# Fitting a minibinder to a CdiI immunity protein

The target is a CdiI immunity protein domain-containing protein from Enterobacterales. Its binding site comprises the N-terminal tail, the helix that follows, and neighbouring helices and a loop.

Target sequence: MKRNVFILESLLKVFDANYVVDSDVSLLSGLDVNNKHDLKKACELLLKDEYFSFSDKERNDFISTIDYFLEDKGCEFEDLLGNLSLVFDDDILNNRGFIFNIRDIISSY

Starting binder, 94 residues: SNLSDKEKIEIIKELQDEVEEKIDEIEEDPSLSYEEQEEKMLEAVQEKLDEAFEKLPDLKPKYEKRAEQAPFVAMMLLDSLLEIAEEELEAENQ

In silico complex, binder last:
């Protein structure tokens, strides 16, 4: 199957200011995107329900896509994250770490 | 439809191959920005989804609701159509 970054962008749109409603943004107040525990809470609030609206195959495609891009040690996700208007209070300090944490969180469900 | 589930699967697989060729061309074009690549890839997938529904009209009502429920996954809808068609074939053979 052909992997492309726009599959991963589709997953992360739950945190995009152009998609998320203001009441949902307020639920993330005080959560630090760079803290895995806080990120897990943010995912539970905004990502988990959307993630489970997909089929088992579609969910496996999200994880496979993340793993494909993480295997490229030179991939820093700059275009992906730069083209999202993420609603977190804090800047992401480590792009690969953020993507890895998302992968780890959704795979634990 | 007069088409068997096996024939539906073959049609979807051919459309997936055509989309993958188009995605490769778009990815390899150095003149395209990230946003231009996304727009062109979405257009290619949507064009092939329209072809899929023209050739396989019975599938359209089944999958149109999924596209509305998960609007960010157009890139994966042909894979999802294939999965559902394969599951229907397996169910008929049981």
């Amino acid at each position: 199957m052909k992997r492309n970054v726009f599959i991963l962008e589709s997953l992360l749109k739950v945190f995009d200011a152009n998609y998320v409603v203001d009441s949902d943004v307020s639920l993330l107040s005080g959560l630090d995107v760079n803290n895995k525990h806080d990120l897990k809470k943010a995912c539970e609030l905004l990502l988990k329900d959307e993630y489970f609206s997909f089929s088992d195959k579609e969910r496996n495609d999200f994880i496979s896509t993340i793993d494909y891009f993480l295997e490229d040690k030179g991939c820093e996700f700059e275009d992906l994250l730069g083209n999202l208007s993420l609603v977190f209070d804090d800047d992401i300090l480590n792009n690969r770490g953020f993507i890895f944490n998302i992968r780890d969180i959704i795979s634990s469900y | 439809s007069n088409l068997s589930d096996k024939e539906k699967i073959e049609i979807i697989k051919e459309l997936q191959d055509e989309v993958e060729e188009k995605i490769d061309e778009i990815e390899e074009d150095p003149s395209l920005s990230y946003e231009e690549q996304e727009e062109k890839m979405l257009e290619a997938v949507q064009e092939k989804l329209d072809e899929a529904f023209e050739k396989l009209p019975d599938l359209k009502p089944k999958y149109e609701k999924r596209a509305e429920q998960a609007p960010f996954v157009a890139m994966m809808l042909l894979d999802s159509l294939l999965e559902i068609a394969e599951e229907e074939l397996e169910a008929e053979n049981q």

All structures and outcomes here are computed, with nothing measured in a laboratory. Each mutant is compared with its parent, the best design up to that point.

## Binder helix 2 and target Phe6 and Glu9

Is a mutant carrying p.Glu38Lys and p.Arg66Lys going to bind the target worse? No, it is predicted to bind about equally, so the parent stays. Binder Glu38, in helix 2, rests against target Phe6 near the like charge of target Glu9. Lysine keeps the ring contact and forms a salt bridge with Glu9. In helix 3, binder Arg66 only grazes target Ser55 and Glu58, whereas Lys66 pairs with Glu58. Binder Glu20 loses touch with target Lys2, but the contacts do not clearly explain why the new pairings bring no gain.

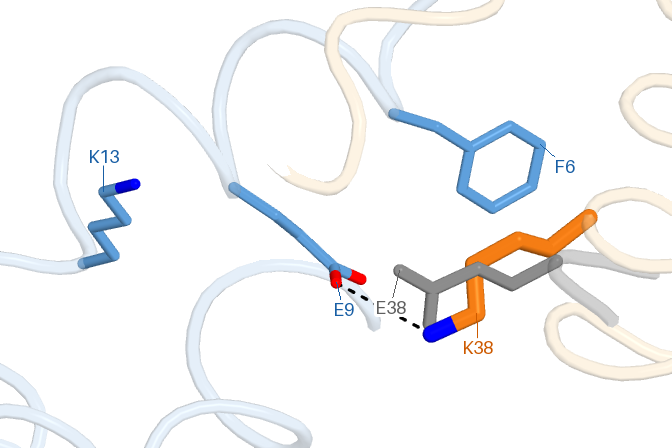
The p.Glu38Lys site, with the old side chain gray, the new one orange, and target Phe6, Glu9 and Lys13 blue. Here and below, any dashes link polar atoms that lie close in one sampled model; some don't hold up in repeat predictions, and the text doesn't count them.

How is binding affected by p.Glu38Phe? Very negatively, in the prediction. Phenylalanine removes the repulsion with target Glu9 and could in principle stack on target Phe6, yet no reliable bound arrangement emerges. A rigid, nonpolar ring may fit poorly beside a carboxylate.

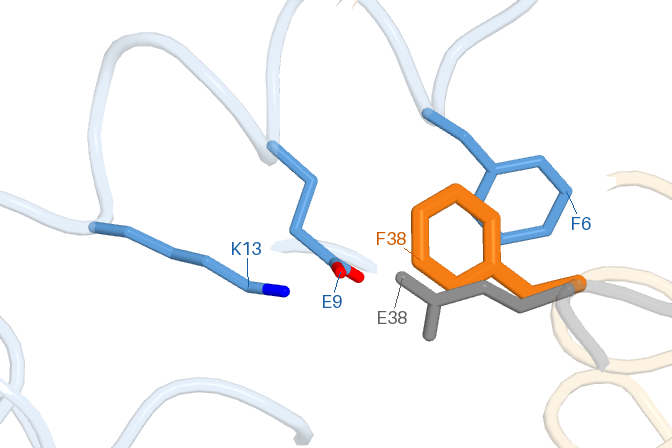
The p.Glu38Phe mutant laid onto the parent's pose, beside target Phe6, Glu9 and Lys13.

Does p.Tyr34Leu give the target a stronger partner than the parent? No, a far weaker one is predicted, and its placement is uncertain. Binder Tyr34, in helix 2, lies against target Phe6, Glu9, Asp79, Leu80 and Asn83 and hydrogen-bonds to Glu9. Leucine is hydrophobic but offers neither the broad ring nor the hydroxyl.

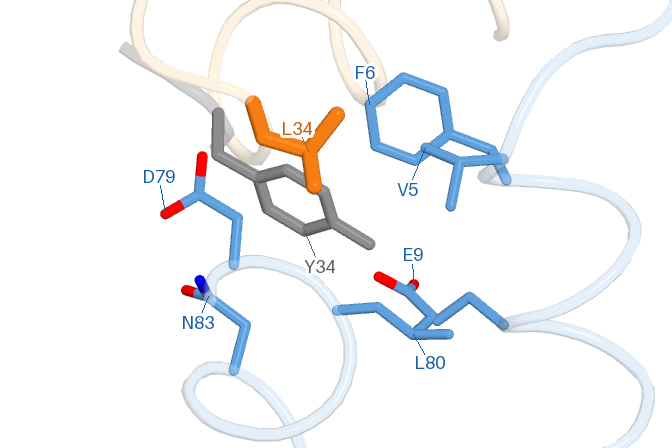
The p.Tyr34Leu mutant laid onto the parent's pose, among target Phe6, Glu9, Asp79, Leu80 and Asn83.

In what direction, if any, would p.Tyr34Ile move binding? Sharply downward, by computation, with no dependable pose. Isoleucine branches closer to the backbone than leucine and likewise cannot hydrogen-bond to target Glu9. Hydrophobicity alone seems insufficient here.

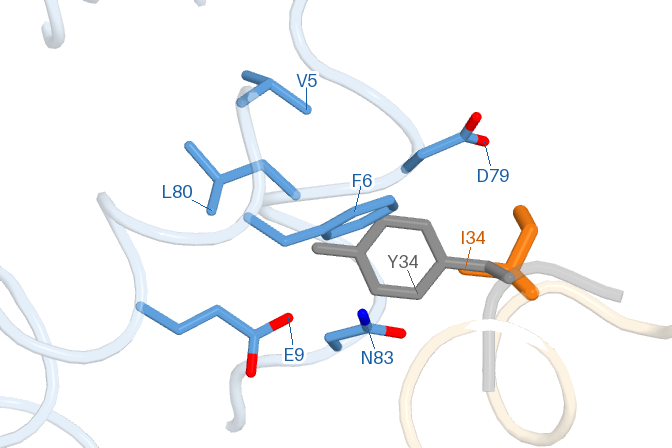
A close view of p.Tyr34Ile with target Val5, Phe6, Glu9, Asp79, Leu80 and Asn83.

Is a mutant with only p.Glu38Lys going to bind worse? No, it is predicted to bind better, and it becomes the parent. Lys38 still leans on target Phe6 and turns the repulsion with target Glu9 into a salt bridge, the likely source of the gain. Binder Glu20 and Met75 also reach target Met1 and Asn4, respectively. By comparison, p.Arg66Lys appears to cancel this benefit in the earlier double mutant.

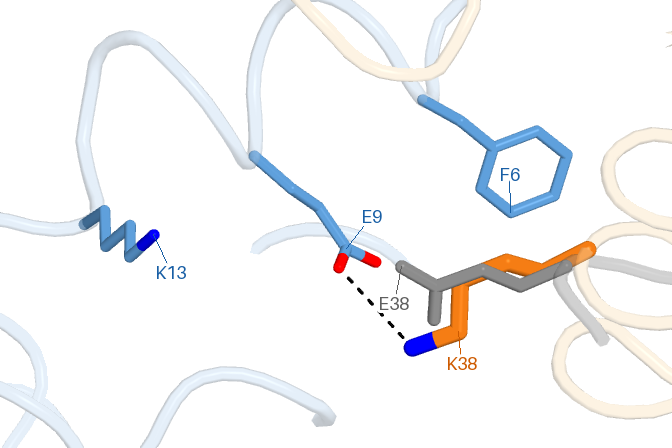
The p.Glu38Lys mutation beside target Phe6, Glu9 and Lys13.

How is binding affected by p.Lys38Arg? Negatively, according to the model. Arginine keeps the contact with target Phe6 and the salt bridge to Glu9, but the binder shifts. Its Phe72 meets target Phe6, while its Glu20, Gln37 and Met75 part from target Met1, Phe6 and Asn4, respectively. The charge is unchanged, so the bulkier tip probably accounts for the poorer fit.

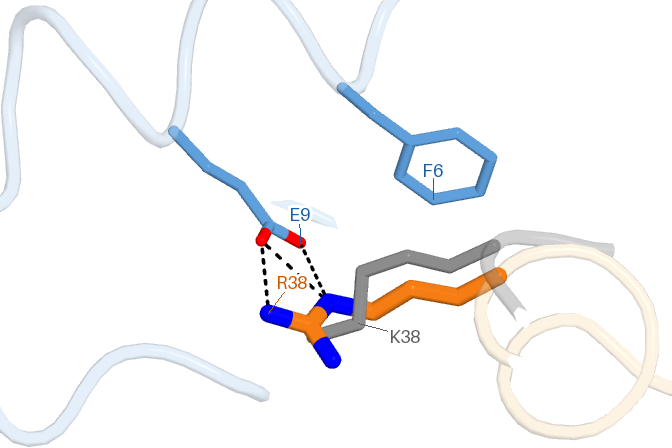
The p.Lys38Arg mutation with target Phe6 and Glu9.

Do p.Glu20Arg and p.Tyr34Ala together give the target a stronger partner? No, the prediction is a much weaker one, without a trustworthy pose. In the parent, helix 1 residue Glu20 touches target Met1. Arginine there would bring positive charge near target Lys2, while Ala34 gives up the tyrosine's ring and hydrogen bond. This pair alone cannot tell us how to divide the blame.

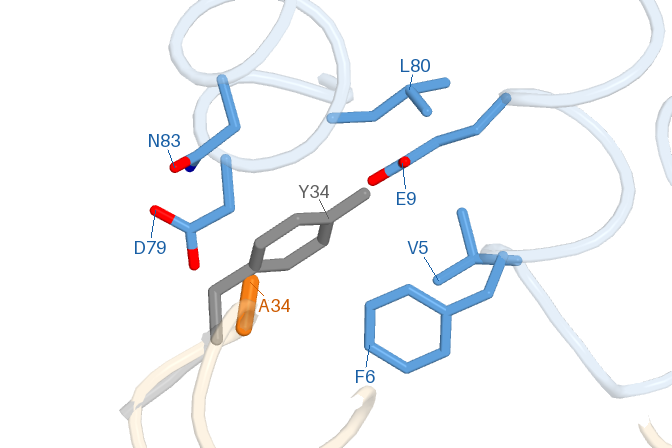
The p.Tyr34Ala site of the double mutant, overlaid on the parent's pose near target Phe6, Glu9, Leu80 and Asn83.

In what direction, if any, would p.Tyr34Ala alone move binding? Steeply downward in the model, which again cannot place the binder reliably. A methyl group cannot span the surface from target Phe6 to Asn83 as tyrosine does. This mutation is enough for a large loss, leaving the effect of p.Glu20Arg unknown.

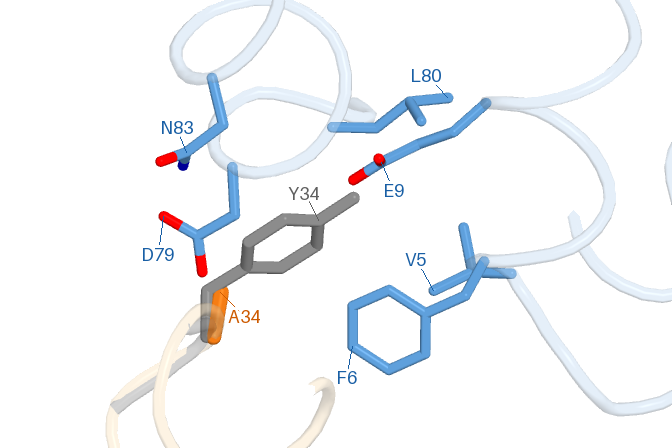
The p.Tyr34Ala mutant overlaid on the parent's pose, with target Phe6, Glu9, Asp79, Leu80 and Asn83.

Is the mutant combining p.Tyr34Ser and p.Gln37Trp going to bind worse? Yes, far worse by prediction, with no settled pose. Serine has a hydroxyl but is probably too short to reach target Glu9. Binder Gln37, a turn further along helix 2, touches target Phe6 in the parent. A large ring there does not make up for the missing tyrosine, though its own effect is not isolated.

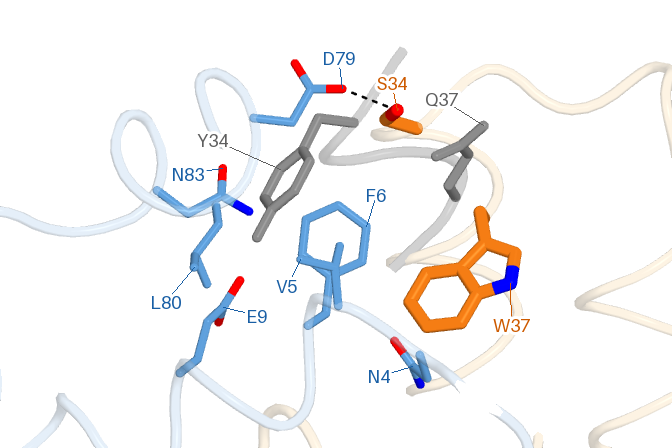
The p.Tyr34Ser and p.Gln37Trp mutations with target Asn4, Phe6, Glu9, Leu80 and Asn83.

How is binding affected by p.Lys38Asn? Very negatively, the computation says, and the bound geometry is unresolved. Short, neutral asparagine cannot form the salt bridge to target Glu9. Since even glutamate supports a defined pose at this position, length for lying along target Phe6 may matter alongside charge.

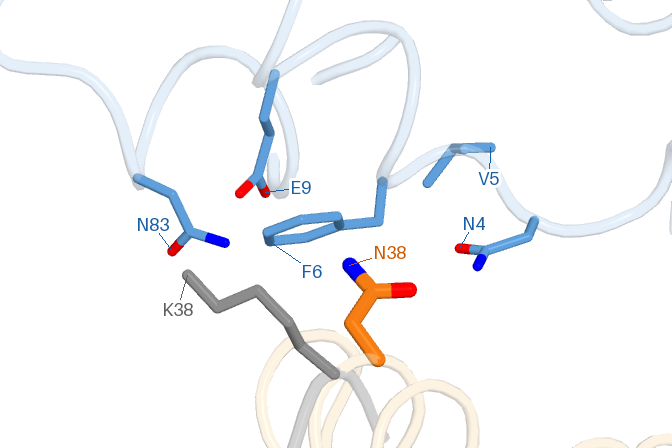
The p.Lys38Asn mutation near target Asn4, Val5, Phe6, Glu9 and Asn83.

## The binder loop and the flanking helices

Does p.Val73Lys give the target a stronger partner? No, a far weaker one is expected. Val73, in the binder's loop, nestles against target Ser10, Phe54 and Glu58, and its backbone hydrogen-bonds to Glu58. Lysine still touches Phe54 and gains a salt bridge to Glu58, but loses that backbone bond and the Ser10 contact. Binder Phe72 picks up target Ser10 and Lys13, while binder Met75 leaves target Phe6. Fitting a long, charged side chain here probably costs more than the salt bridge repays.

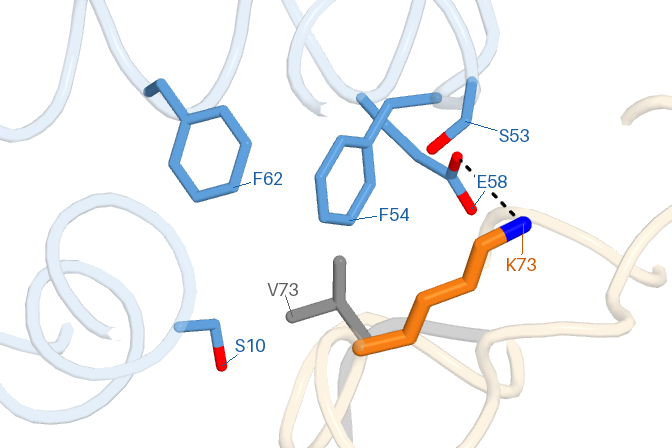
The p.Val73Lys mutation among target Ser10, Ser53, Phe54, Glu58 and Phe62.

In what direction, if any, would p.Glu27Tyr with p.Lys38Leu move binding? Far downward, as modelled, with no convincing placement. Binder Glu27, in helix 1, only brushes target Arg3 in the parent. Leu38 cannot pair with target Glu9, and a loss would fit the other uncharged replacements at that position, but Tyr27 may contribute too.

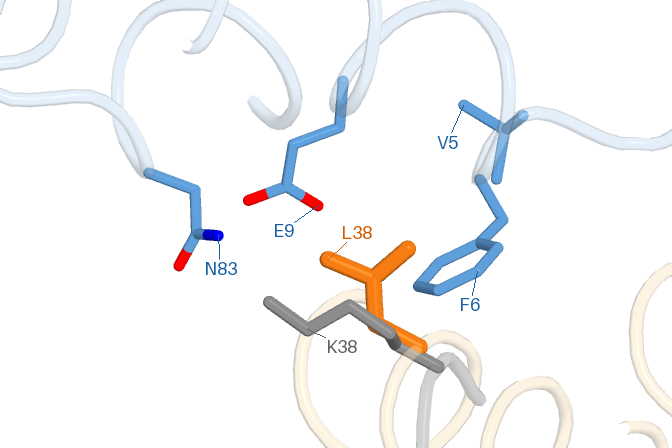
The p.Lys38Leu site of the double mutant, laid onto the parent's pose by target Val5, Phe6, Glu9 and Asn83.

Is the mutant with p.Glu20Asp and p.Ala70Gln going to bind worse? No, better binding is predicted, and both mutations are carried forward. Where binder Glu20 touches target Met1, the shorter Asp20 also meets target Lys2 and hydrogen-bonds to its backbone. In the binder loop, Ala70 hardly reaches target Ser53, whereas Gln70 hydrogen-bonds to target Glu50 and Ser53 and rests on Phe54. Binder Glu27 and Asp79 gain salt bridges to target Lys2 and Arg3, respectively, and binder Met41 meets target Asn4. Either mutation, or both, could be responsible.

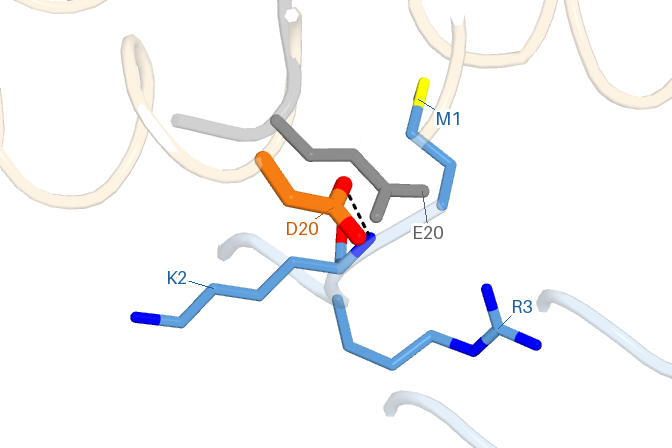
The p.Glu20Asp site with target Met1, Lys2 and Arg3.

How is binding affected by p.Pro71Asn? Very positively in the prediction, making this mutant the parent. Binder Pro71, in the loop, has no lasting contact with the target. Asn71 hydrogen-bonds to target Glu50 and Ser53, lies against Ser53 and Phe54, and bonds backbone to backbone with Ser53. Unlike proline, asparagine has a backbone NH and a polar side chain, and it may free the loop to settle. Binder Gln70 and the Val73 backbone gain hydrogen bonds to target Glu58, and Val73 reaches target Phe62. These gains apparently outweigh binder Met41 leaving target Asn4 and binder Met76 leaving target Phe54 and Glu58.

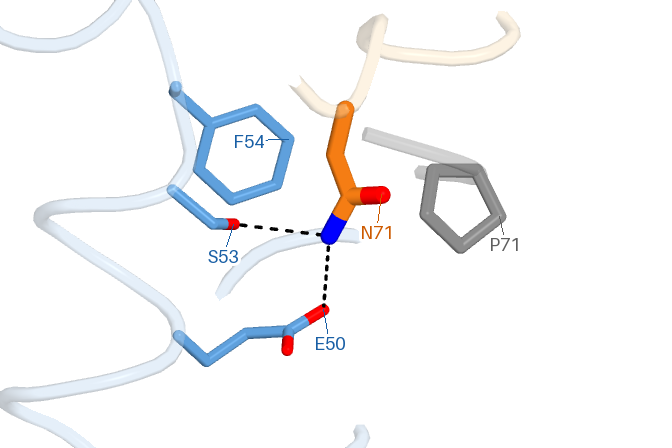
The p.Pro71Asn mutation, with the previous binder laid onto the new pose, by target Glu50, Ser53 and Phe54.

## Along the target's N-terminal stretch

Does p.Met41Thr give the target a stronger partner? No, a weaker one, by computation. Both side chains touch target Phe6 from helix 2, but short, branched threonine probably covers the ring less well and is less suited to a helix. Binder Asp79 also loses target Met1, although binder Met76 regains target Glu58.

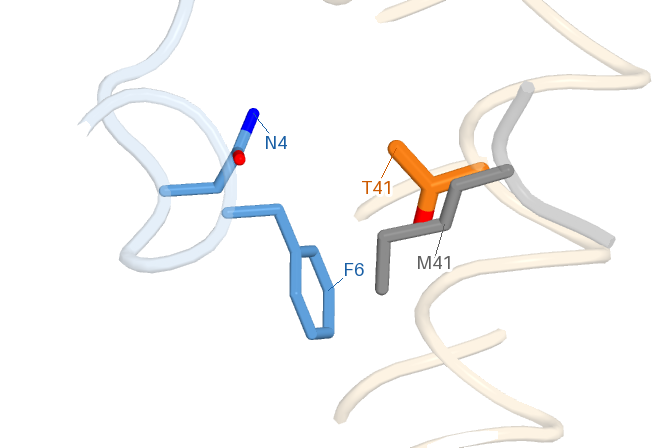
The p.Met41Thr mutation beside target Asn4 and Phe6.

In what direction, if any, would p.Ile23Ser move binding? Downward, the model predicts. Binder Ile23, in helix 1, merely skims target Met1, Lys2 and Asn4, and serine skims only Lys2. Yet binder Asp24 stops resting on Lys2, and binder Met76 and Asp79 lose target Met1, with Met76 gaining target Glu58. Isoleucine's bulk may help hold its neighbours in position.

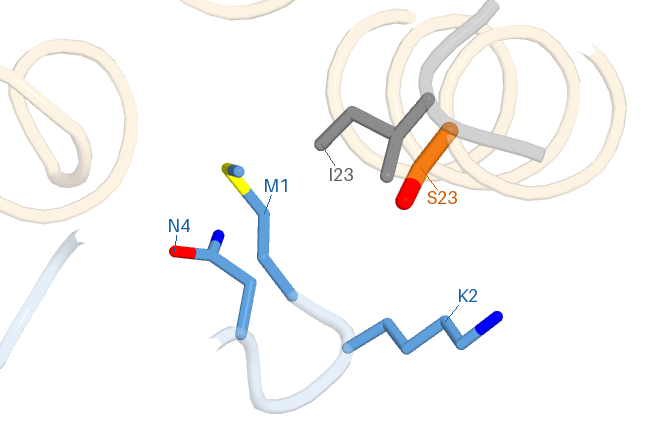
The p.Ile23Ser mutation near target Met1, Lys2 and Asn4.

Is the p.Asp24Ser mutant going to bind worse? No, predicted binding is about equal, and the parent is kept. Binder Asp24, in helix 1, forms a salt bridge with target Lys2, which serine scarcely reaches. Binder Ile23 now leans on that lysine, and with binder Asp20 and Glu27 nearby, the lost charge may be dispensable.

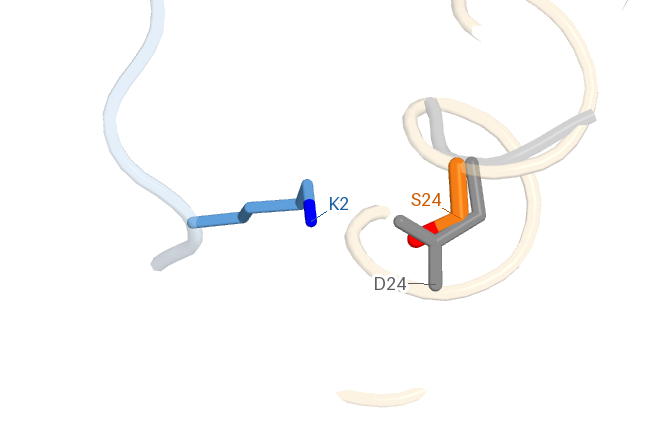
The p.Asp24Ser mutation with target Lys2.

## The whole interface

The best design carries p.Glu20Asp, p.Glu38Lys, p.Ala70Gln and p.Pro71Asn. It is predicted to bind far better than the start, and its interface is modelled with confidence.

Its sequence: SNLSDKEKIEIIKELQDEVDEKIDEIEEDPSLSYEEQKEKMLEAVQEKLDEAFEKLPDLKPKYEKRAEQQNFVAMMLLDSLLEIAEEELEAENQ

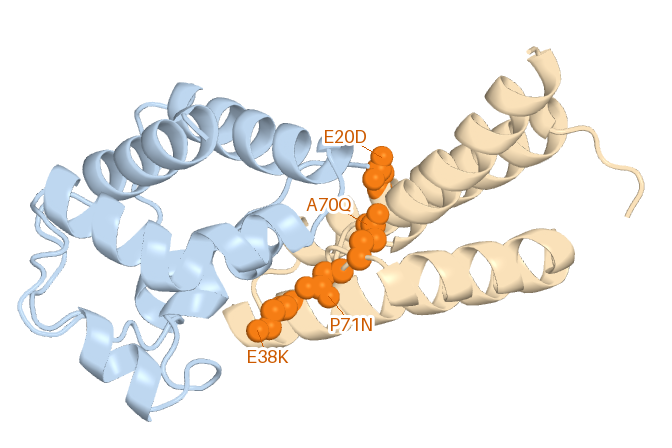
The final complex, with the target pale blue, the binder pale orange, and side chains that differ from the start as orange spheres.

Around target Phe6 and Glu9, the predictions favor a binder with tyrosine at 34 for its ring and hydroxyl, lysine at 38 for its slender reach and positive charge, and methionine at 41. Facing target Glu50, Ser53, Phe54 and Glu58, they favor a hydrogen-bonding asparagine at 71 and a compact, nonpolar valine at 73. Binder Asp20 and Gln70 are supported only as a pair. Near the target's tail, binder Ile23 is preferred to serine, while binder position 24 tolerates losing its charge.

The predictions argue against small or aliphatic residues at binder position 34, uncharged residues or arginine at 38, threonine at 41 and lysine at 73. They also favor judging each new salt bridge by what happens to the packing and backbone hydrogen bonds around it.